# Side-chain replacements in a minibinder against NAD kinase

The target was NAD kinase from Lachnospiraceae.

Target sequence: MKNFLLVTRNMEVSRDWIDRLKAVIASRGGSLICLENPQDSTNPGSIPVPENTDGILTLGGDGTMIRAAQNTLGSGVPLIGINGGHLGYLCDLDPDGVDEAIDLLMEDRYEIESRMLLAGMVYDAQKKPDQESVALNDVVIVSRRPMEILCLTVYVNGQPLYTYHCDGMIFATPTGSTAYNLSAKGPIVDPKTRLILLTPINPHTLNSRSIVLDPNDIISVKLTARREGDEPVAEVSFDGNHRRQLVPGEELVVYRSREEIKMMKLSKMNFLERIRNKMQSN

Starting binder sequence: SSVLRELAEGDPSDAAKLYMALVYIVEGIQEVPEEDWPRYVRERLEDLLRIVAPERSRVSEETAREIARIIREGLREGLTISEIVDRIQEYIRS

Modelled complex:
Amino acid sequence: MKNFLLVTRNMEVSRDWIDRLKAVIASRGGSLICLENPQDSTNPGSIPVPENTDGILTLGGDGTMIRAAQNTLGSGVPLIGINGGHLGYLCDLDPDGVDEAIDLLMEDRYEIESRMLLAGMVYDAQKKPDQESVALNDVVIVSRRPMEILCLTVYVNGQPLYTYHCDGMIFATPTGSTAYNLSAKGPIVDPKTRLILLTPINPHTLNSRSIVLDPNDIISVKLTARREGDEPVAEVSFDGNHRRQLVPGEELVVYRSREEIKMMKLSKMNFLERIRNKMQSN
Amino acid sequence: SSVLRELAEGDPSDAAKLYMALVYIVEGIQEVPEEDWPRYVRERLEDLLRIVAPERSRVSEETAREIARIIREGLREGLTISEIVDRIQEYIRS
């Protein structure tokens, strides 16, 4: 690959490093265009990817990588993340090794790894869906009020699965298995896999476990009042963004997105080694 | 079976919208006089198609009648909404 787009939150913080990177790429006959994206929100396809772009670079942590991936969605251009200080699950490169990494990228010495996305919509009381949102990690339902127990009925392909009494519910991708799902005691899953994880948050039954579903299943969720006159309110989020309400009479639907994220892989550190290193760096 | 089958077997977003439309049809039809069920089914599916396939937004009378028949039989058998929707999707895919 030859032409790169760098997406970063704040170019001034890293100006000297970016200027060196641009010079390194130019000396090898490539080009680097830099875009500043200071927003914390995600807006699929909002970043205009130049027509000749071969690869997208990000500088920061996993959150920066997630935002860049969503904001460049639909471009078909693969991404690689440069770690901003702490080892994450998504970023592949250390800033100190960037010169060698650029050589490998420009020599086409990399692999492409595709990551599944979830999509979802909330249907209102008039049975009209809102705008579709996507998640690289997870779709999460929690109460709008701390300590409130939700009554959530989950359907899979139209069949009721279970009615949960819980603090919330996580619908995770394989990539998201190491995010909130992990903290909620869900299993770690290799991100090359295709499946949907259902993990309840603090369920009020002792044997409520995560459930692994087929990647092509359609999942829906209804919030119900525990007693007549109760007015529970939940909040739905997609990778911690695109927050919206869910109330009784409304329904969340979750399914596999048509879109996937392509990631460039240069590191010889496989998924299992990355897990081990994360545990050691506690 | 043509445009609806393409939705069911195509883009996951379109398949999800079709699935939700069918669930809502089976839920809502129970408050509709049975003589009006084919029209109710047709209108609700055409509402969906105007959003997801506006150039092909018509549903045949035969398709609407067959879906109404599947719902009638399923409700008489005591099937759940999900079981009835499964049968409708089998018809659409056939």

All structures and binding effects described here were computed, not measured.

## 1. S13→M/A16→V

The predicted affinity conferred by S13→M/A16→V fell far below that of the starting design, which remained the running best. Both positions lay in binder helix 2, where S13 had hydrogen-bonded to target E132 and A16 had rested against target Y255. The variant could not be placed reliably on the target, and this round alone could not apportion the loss between the replacements.

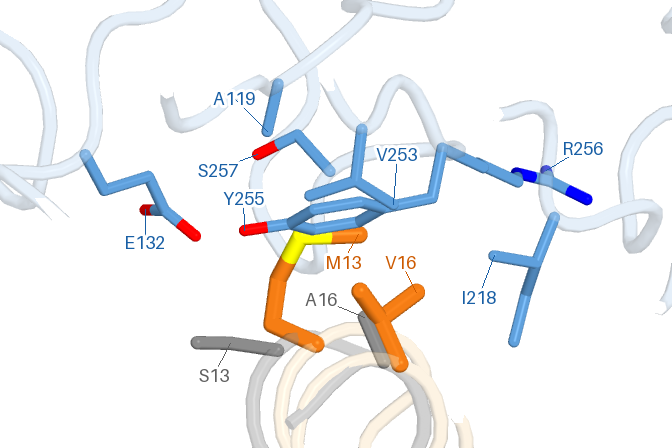
S13→M/A16→V laid onto the earlier pose near target E132, I218, V253 and Y255, with old side chains in gray, new ones in orange and target residues in blue. Here and below, any dashes link polar atoms that lie close in one sampled model; the text counts only contacts that most of the models share.

## 2. S2→D

In the prediction, S2→D seemed roughly binding-neutral. Position 2, in binder helix 1, made no lasting contact with the target as either serine or aspartate, which probably explained why the added charge mattered so little. The replacement was not kept.

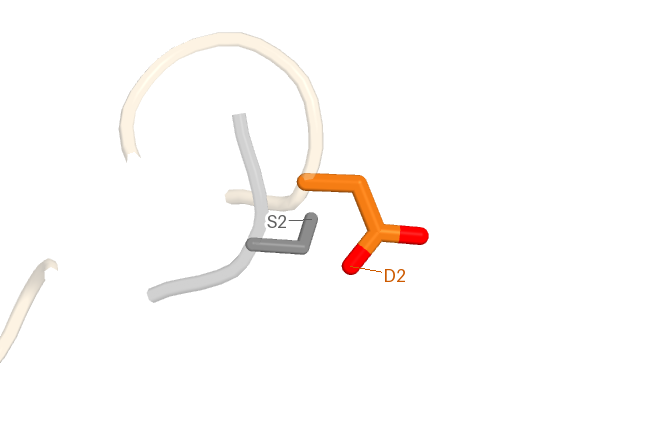
S2→D, with no target residue near enough to be drawn.

## 3. Y19→F/I51→V

Against the target, the Y19→F/I51→V form was predicted to perform far better than the running best, and took its place. In binder helix 2, Y19 had lain against target N157, G158 and I218 and hydrogen-bonded to the G158 backbone. F19 retained the packing with N157 and I218 but no longer engaged G158. Position 51, in binder helix 3, had no persistent target contact before or after. The tyrosine hydroxyl may have cost more to bury than its hydrogen bond repaid, although this round did not separate the two replacements.

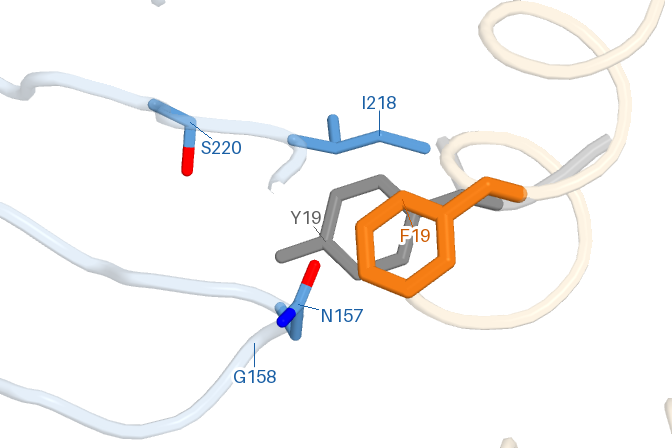
Y19→F beside target N157, G158, I218 and S220.

## 4. K17→R/Y24→R

Following K17→R/Y24→R, the binder was expected to hold the target far less tightly, and the pair was discarded. In binder helix 2, K17 had leaned on target M121, while Y24 had packed against target Y123 and K127 and hydrogen-bonded to E251. No dependable binding mode emerged for the variant. Exchanging an aromatic ring for a positive charge near target K127 was a plausible cause, but K17→R could also have contributed.

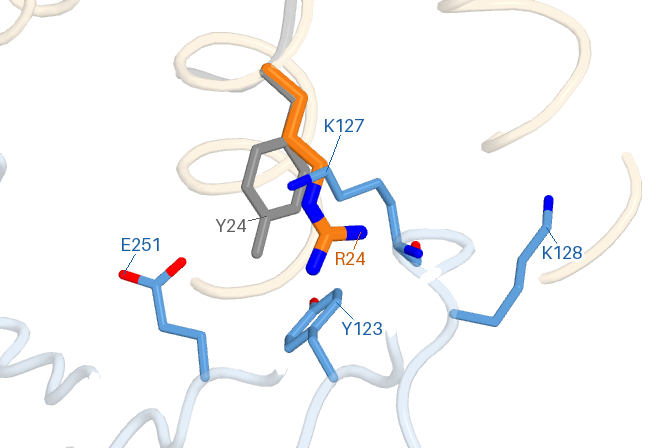
Y24→R laid onto the earlier pose, with target Y123, K127, K128 and E251.

## 5. K17→Q/Y24→Q

The K17→Q/Y24→Q variant was modelled as a far worse binder than the running best, which stood. Binder Q17 still reached target M121, but Q24 kept only the contact with target K127, losing both the packing with Y123 and the hydrogen bond to E251. This pattern pointed towards position 24 without isolating it: glutamine could hydrogen-bond in principle, but lacked the reach and broad face of tyrosine.

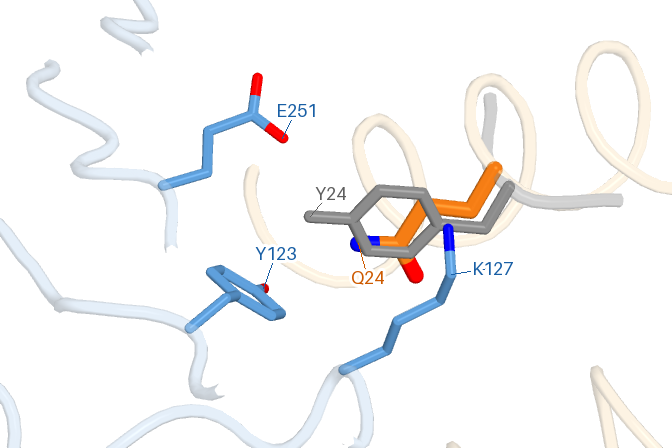
Y24→Q beside target Y123, K127 and E251.

## 6. E27→T

Computed binding by the E27→T variant trailed that of the running best by a wide margin, so glutamate stayed. E27, in binder helix 2, had only grazed target K222 in the running best, and T27 made no sustained target contact. So faint a contact did not readily explain so large a loss. E27 and K222 had formed a salt bridge in the starting design, however, suggesting that their attraction still counted.

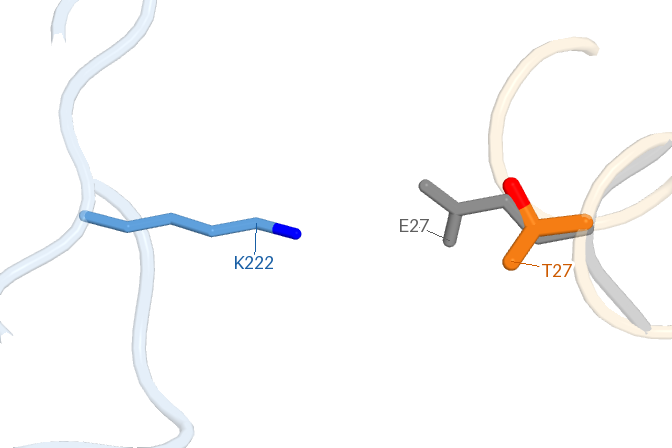
E27→T beside target K222.

## 7. S13→M

The modelled affinity conferred by S13→M alone was far below that of the running best, and the replacement was dropped. Methionine could not reproduce the hydrogen bond from binder S13 to target E132, and the variant's placement on the target became uncertain. A nonpolar side chain was probably a poor neighbour for the carboxylate. This replacement could therefore have been enough to account for the loss in round 1.

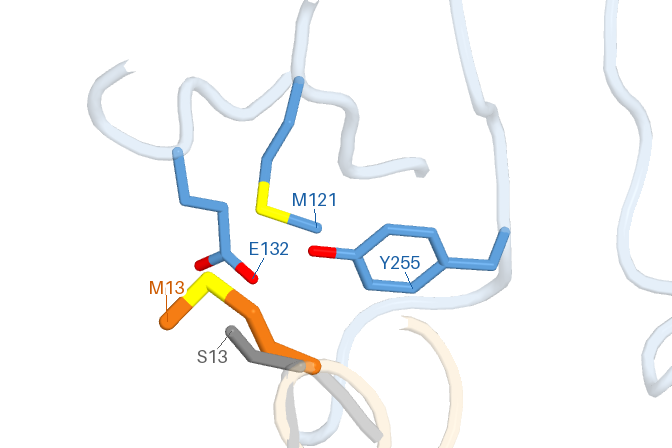
S13→M laid onto the earlier pose, with target M121, E132 and Y255.

## 8. G10→D/F19→N

In the prediction, G10→D/F19→N seemed to hurt binding severely, leaving the running best unchanged. Binder position 10, in a loop, did not consistently touch the target in either form. Binder F19 had packed against target N157 and I218, whereas N19 found no stable partner, and the binder adopted a different pose. Loss of the large hydrophobic ring was a likely cause, though replacing a flexible loop glycine might also have mattered.

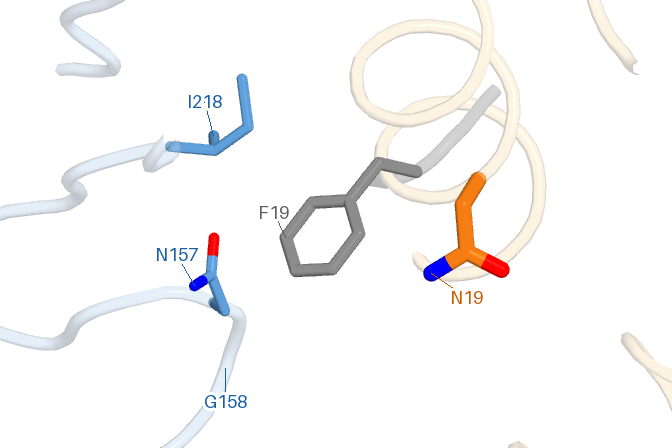
F19→N with target N157, G158 and I218.

## 9. Y24→E

Against the target, the Y24→E form was computed to perform far worse than the running best and was set aside. The ring of binder Y24 had met target Y123 and K127, with a hydrogen bond to E251, whereas the glutamate variant yielded no trustworthy complex. This single replacement showed that position 24 mattered in itself, presumably because glutamate both removed the aromatic surface and brought a like charge towards target E251.

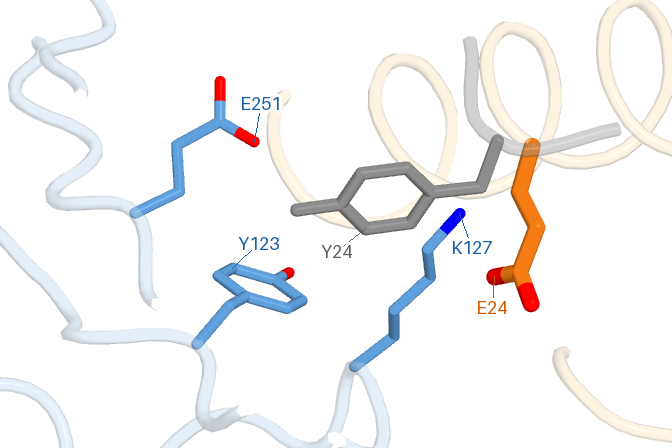
Y24→E with target Y123, K127 and E251.

## 10. F19→Y

Following F19→Y, the design was predicted to bind far less tightly, and F19 was retained. Tyrosine kept the contacts with target N157 and I218 and restored both the packing and the backbone hydrogen bond at G158. Because binder V51 remained in place, this reversal isolated the advantage of phenylalanine suggested in round 3. The extra contacts did not explain the loss; stripping water from the hydroxyl, or accommodating it against the target loop, may have outweighed them.

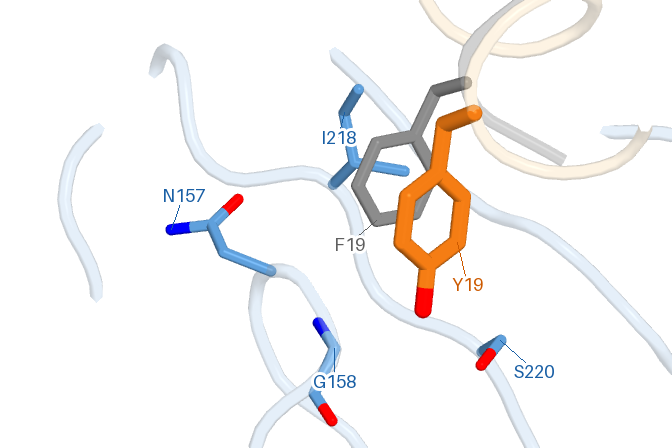
F19→Y beside target N157, G158, I218 and S220.

## 11. P12→E

The P12→E variant was predicted to be a much poorer binder than the running best and was not carried forward. P12, at the start of binder helix 2, had sat against target R258. Glutamate might have paired with that arginine, yet no well-defined complex resulted. Proline perhaps served both as a compact packing surface and as a rigid opening to the helix.

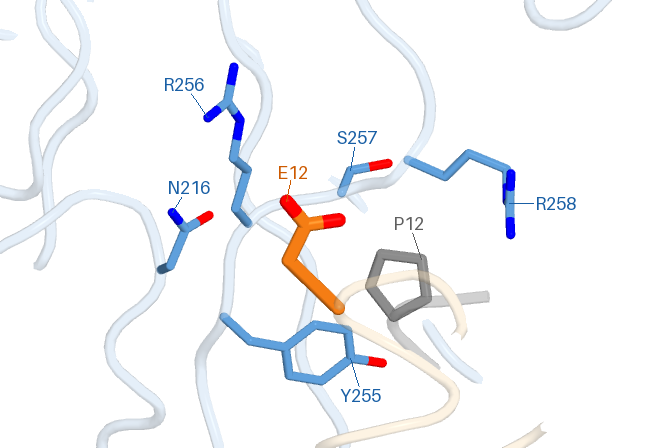
P12→E laid onto the earlier pose, with target N216, Y255, R256, S257 and R258.

## 12. G10→A/Y24→W

Predicted binding by the G10→A/Y24→W variant fell far short of that of the running best, and neither replacement was kept. Binder G10 had made no regular target contact, while Y24 had engaged target Y123, K127 and E251. The variant's position on the target was unresolved. Tryptophan, though aromatic, was bulkier and lacked the hydroxyl suited to E251, but an effect of alanine on the binder loop could not be excluded.

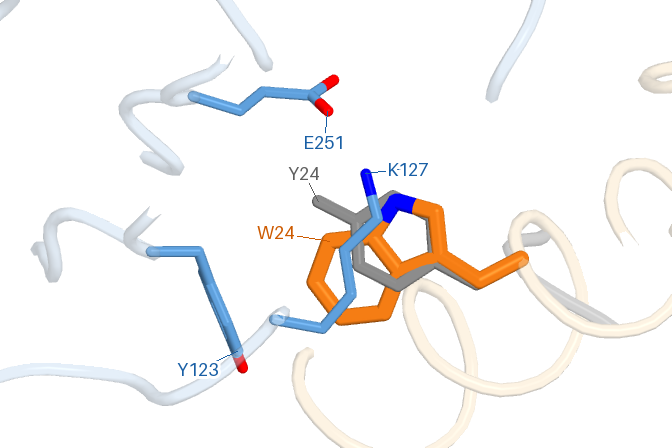
Y24→W with target Y123, K127 and E251.

## 13. A16→V

The computed affinity conferred by A16→V exceeded that of the running best, and the replacement was carried forward. Binder A16 had touched only target Y255, whereas V16 also reached I218 and V253. The branched side chain probably filled space over this hydrophobic patch that alanine had left open. In round 1, any such benefit had apparently been masked by S13→M.

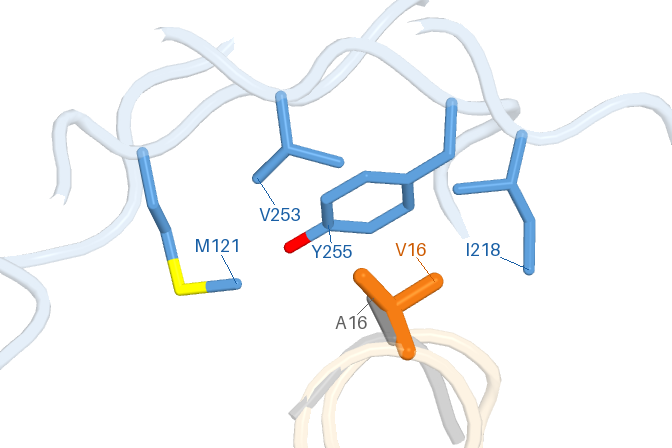
A16→V beside target M121, I218, V253 and Y255.

## 14. M20→Y

In the model, M20→Y seemed to weaken binding greatly, so methionine remained. M20, in binder helix 2, had lain against target Y123 and E251. Y20 kept Y123, lost E251, reached target I218, S220 and V253, and hydrogen-bonded to S220. Nearby, binder F19 gained contact with target G158, while binder V16 lost target V253. Despite its new contacts, the rigid ring may have disturbed neighbouring packing that flexible methionine had accommodated.

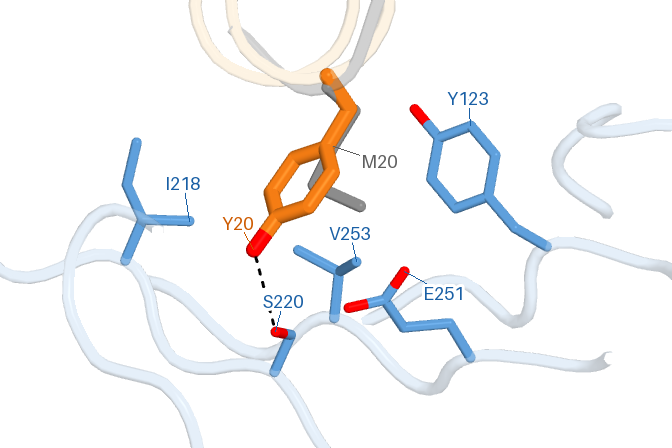
M20→Y among target Y123, I218, S220, E251 and V253.

## 15. M20→L/S82→Q

Against the target, the M20→L/S82→Q form was expected to perform far worse than the running best and was rejected. Binder M20 had contacted target Y123 and E251, while S82, in binder helix 5, had hydrogen-bonded to the backbone of target N157 and nestled against G158 and Q159. The variant had no convincing bound arrangement. Branched leucine might have fitted poorly, or glutamine might have crowded the target loop; the two effects were not separable.

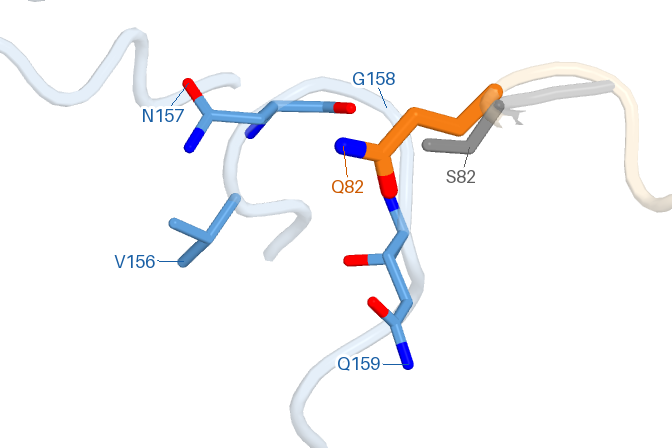
S82→Q laid onto the earlier pose, with target V156, N157, G158 and Q159.

## 16. S13→K

Following S13→K, the design was predicted to bind more tightly and became the running best. Binder S13 had hydrogen-bonded to target E132, whereas K13 packed against it. No salt bridge was modelled, but a positive charge near the glutamate was plausibly favourable. Since the similarly long methionine had fared badly here, charge and polarity seemed to matter more than size.

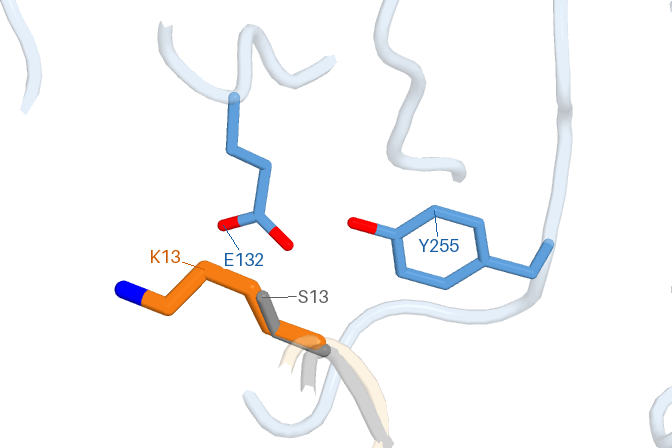
S13→K beside target E132 and Y255.

## The final design and the target's preferences

The best design overall came from round 16 and carried S13→K/A16→V/Y19→F/I51→V. It was predicted to bind far better than the starting design, and its interface was modelled with confidence.

Final binder sequence: SSVLRELAEGDPKDAVKLFMALVYIVEGIQEVPEEDWPRYVRERLEDLLRVVAPERSRVSEETAREIARIIREGLREGLTISEIVDRIQEYIRS

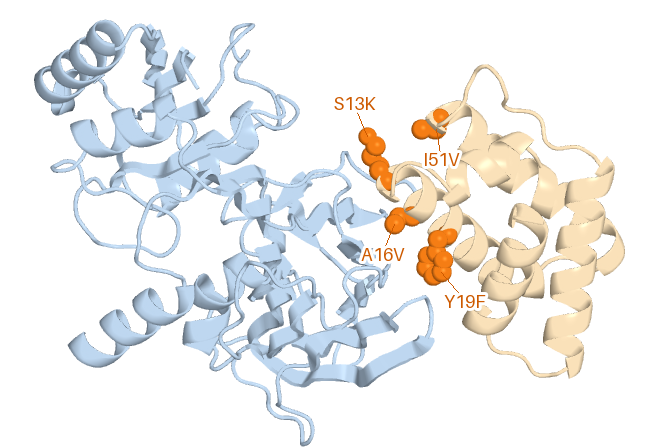
The final complex, with the target in pale blue, the binder in pale orange and side chains differing from the start as orange spheres.

The predictions favoured an interface carried by binder helix 2, with a closely fitted hydrophobic centre. This called for valine at 16 against target I218, V253 and Y255, phenylalanine at 19 against target N157 and I218, and flexible methionine at 20 against target Y123, E251 and V253. Tyrosine at 24 supplied a ring for target Y123 and K127 and a hydrogen bond to E251.

Around this centre, the favoured design matched charges, with binder K13 beside target E132 and binder E27 paired with target K222. It also kept rigid P12 against target R258. Further contacts joined binder D11 to target R258 by a salt bridge, binder K17 to target M121, and the small, polar binder S82 to target N157, G158 and Q159. These preferences were less certain, because D11 was never replaced and K17 and S82 were never replaced alone.

The predictions disfavoured glutamate at binder position 12 or 24, methionine at 13, tyrosine at 19 or 20, and uncharged threonine at 27. At positions 19 and 20 in particular, they favoured a well-fitted nonpolar side chain over one that added a hydrogen bond.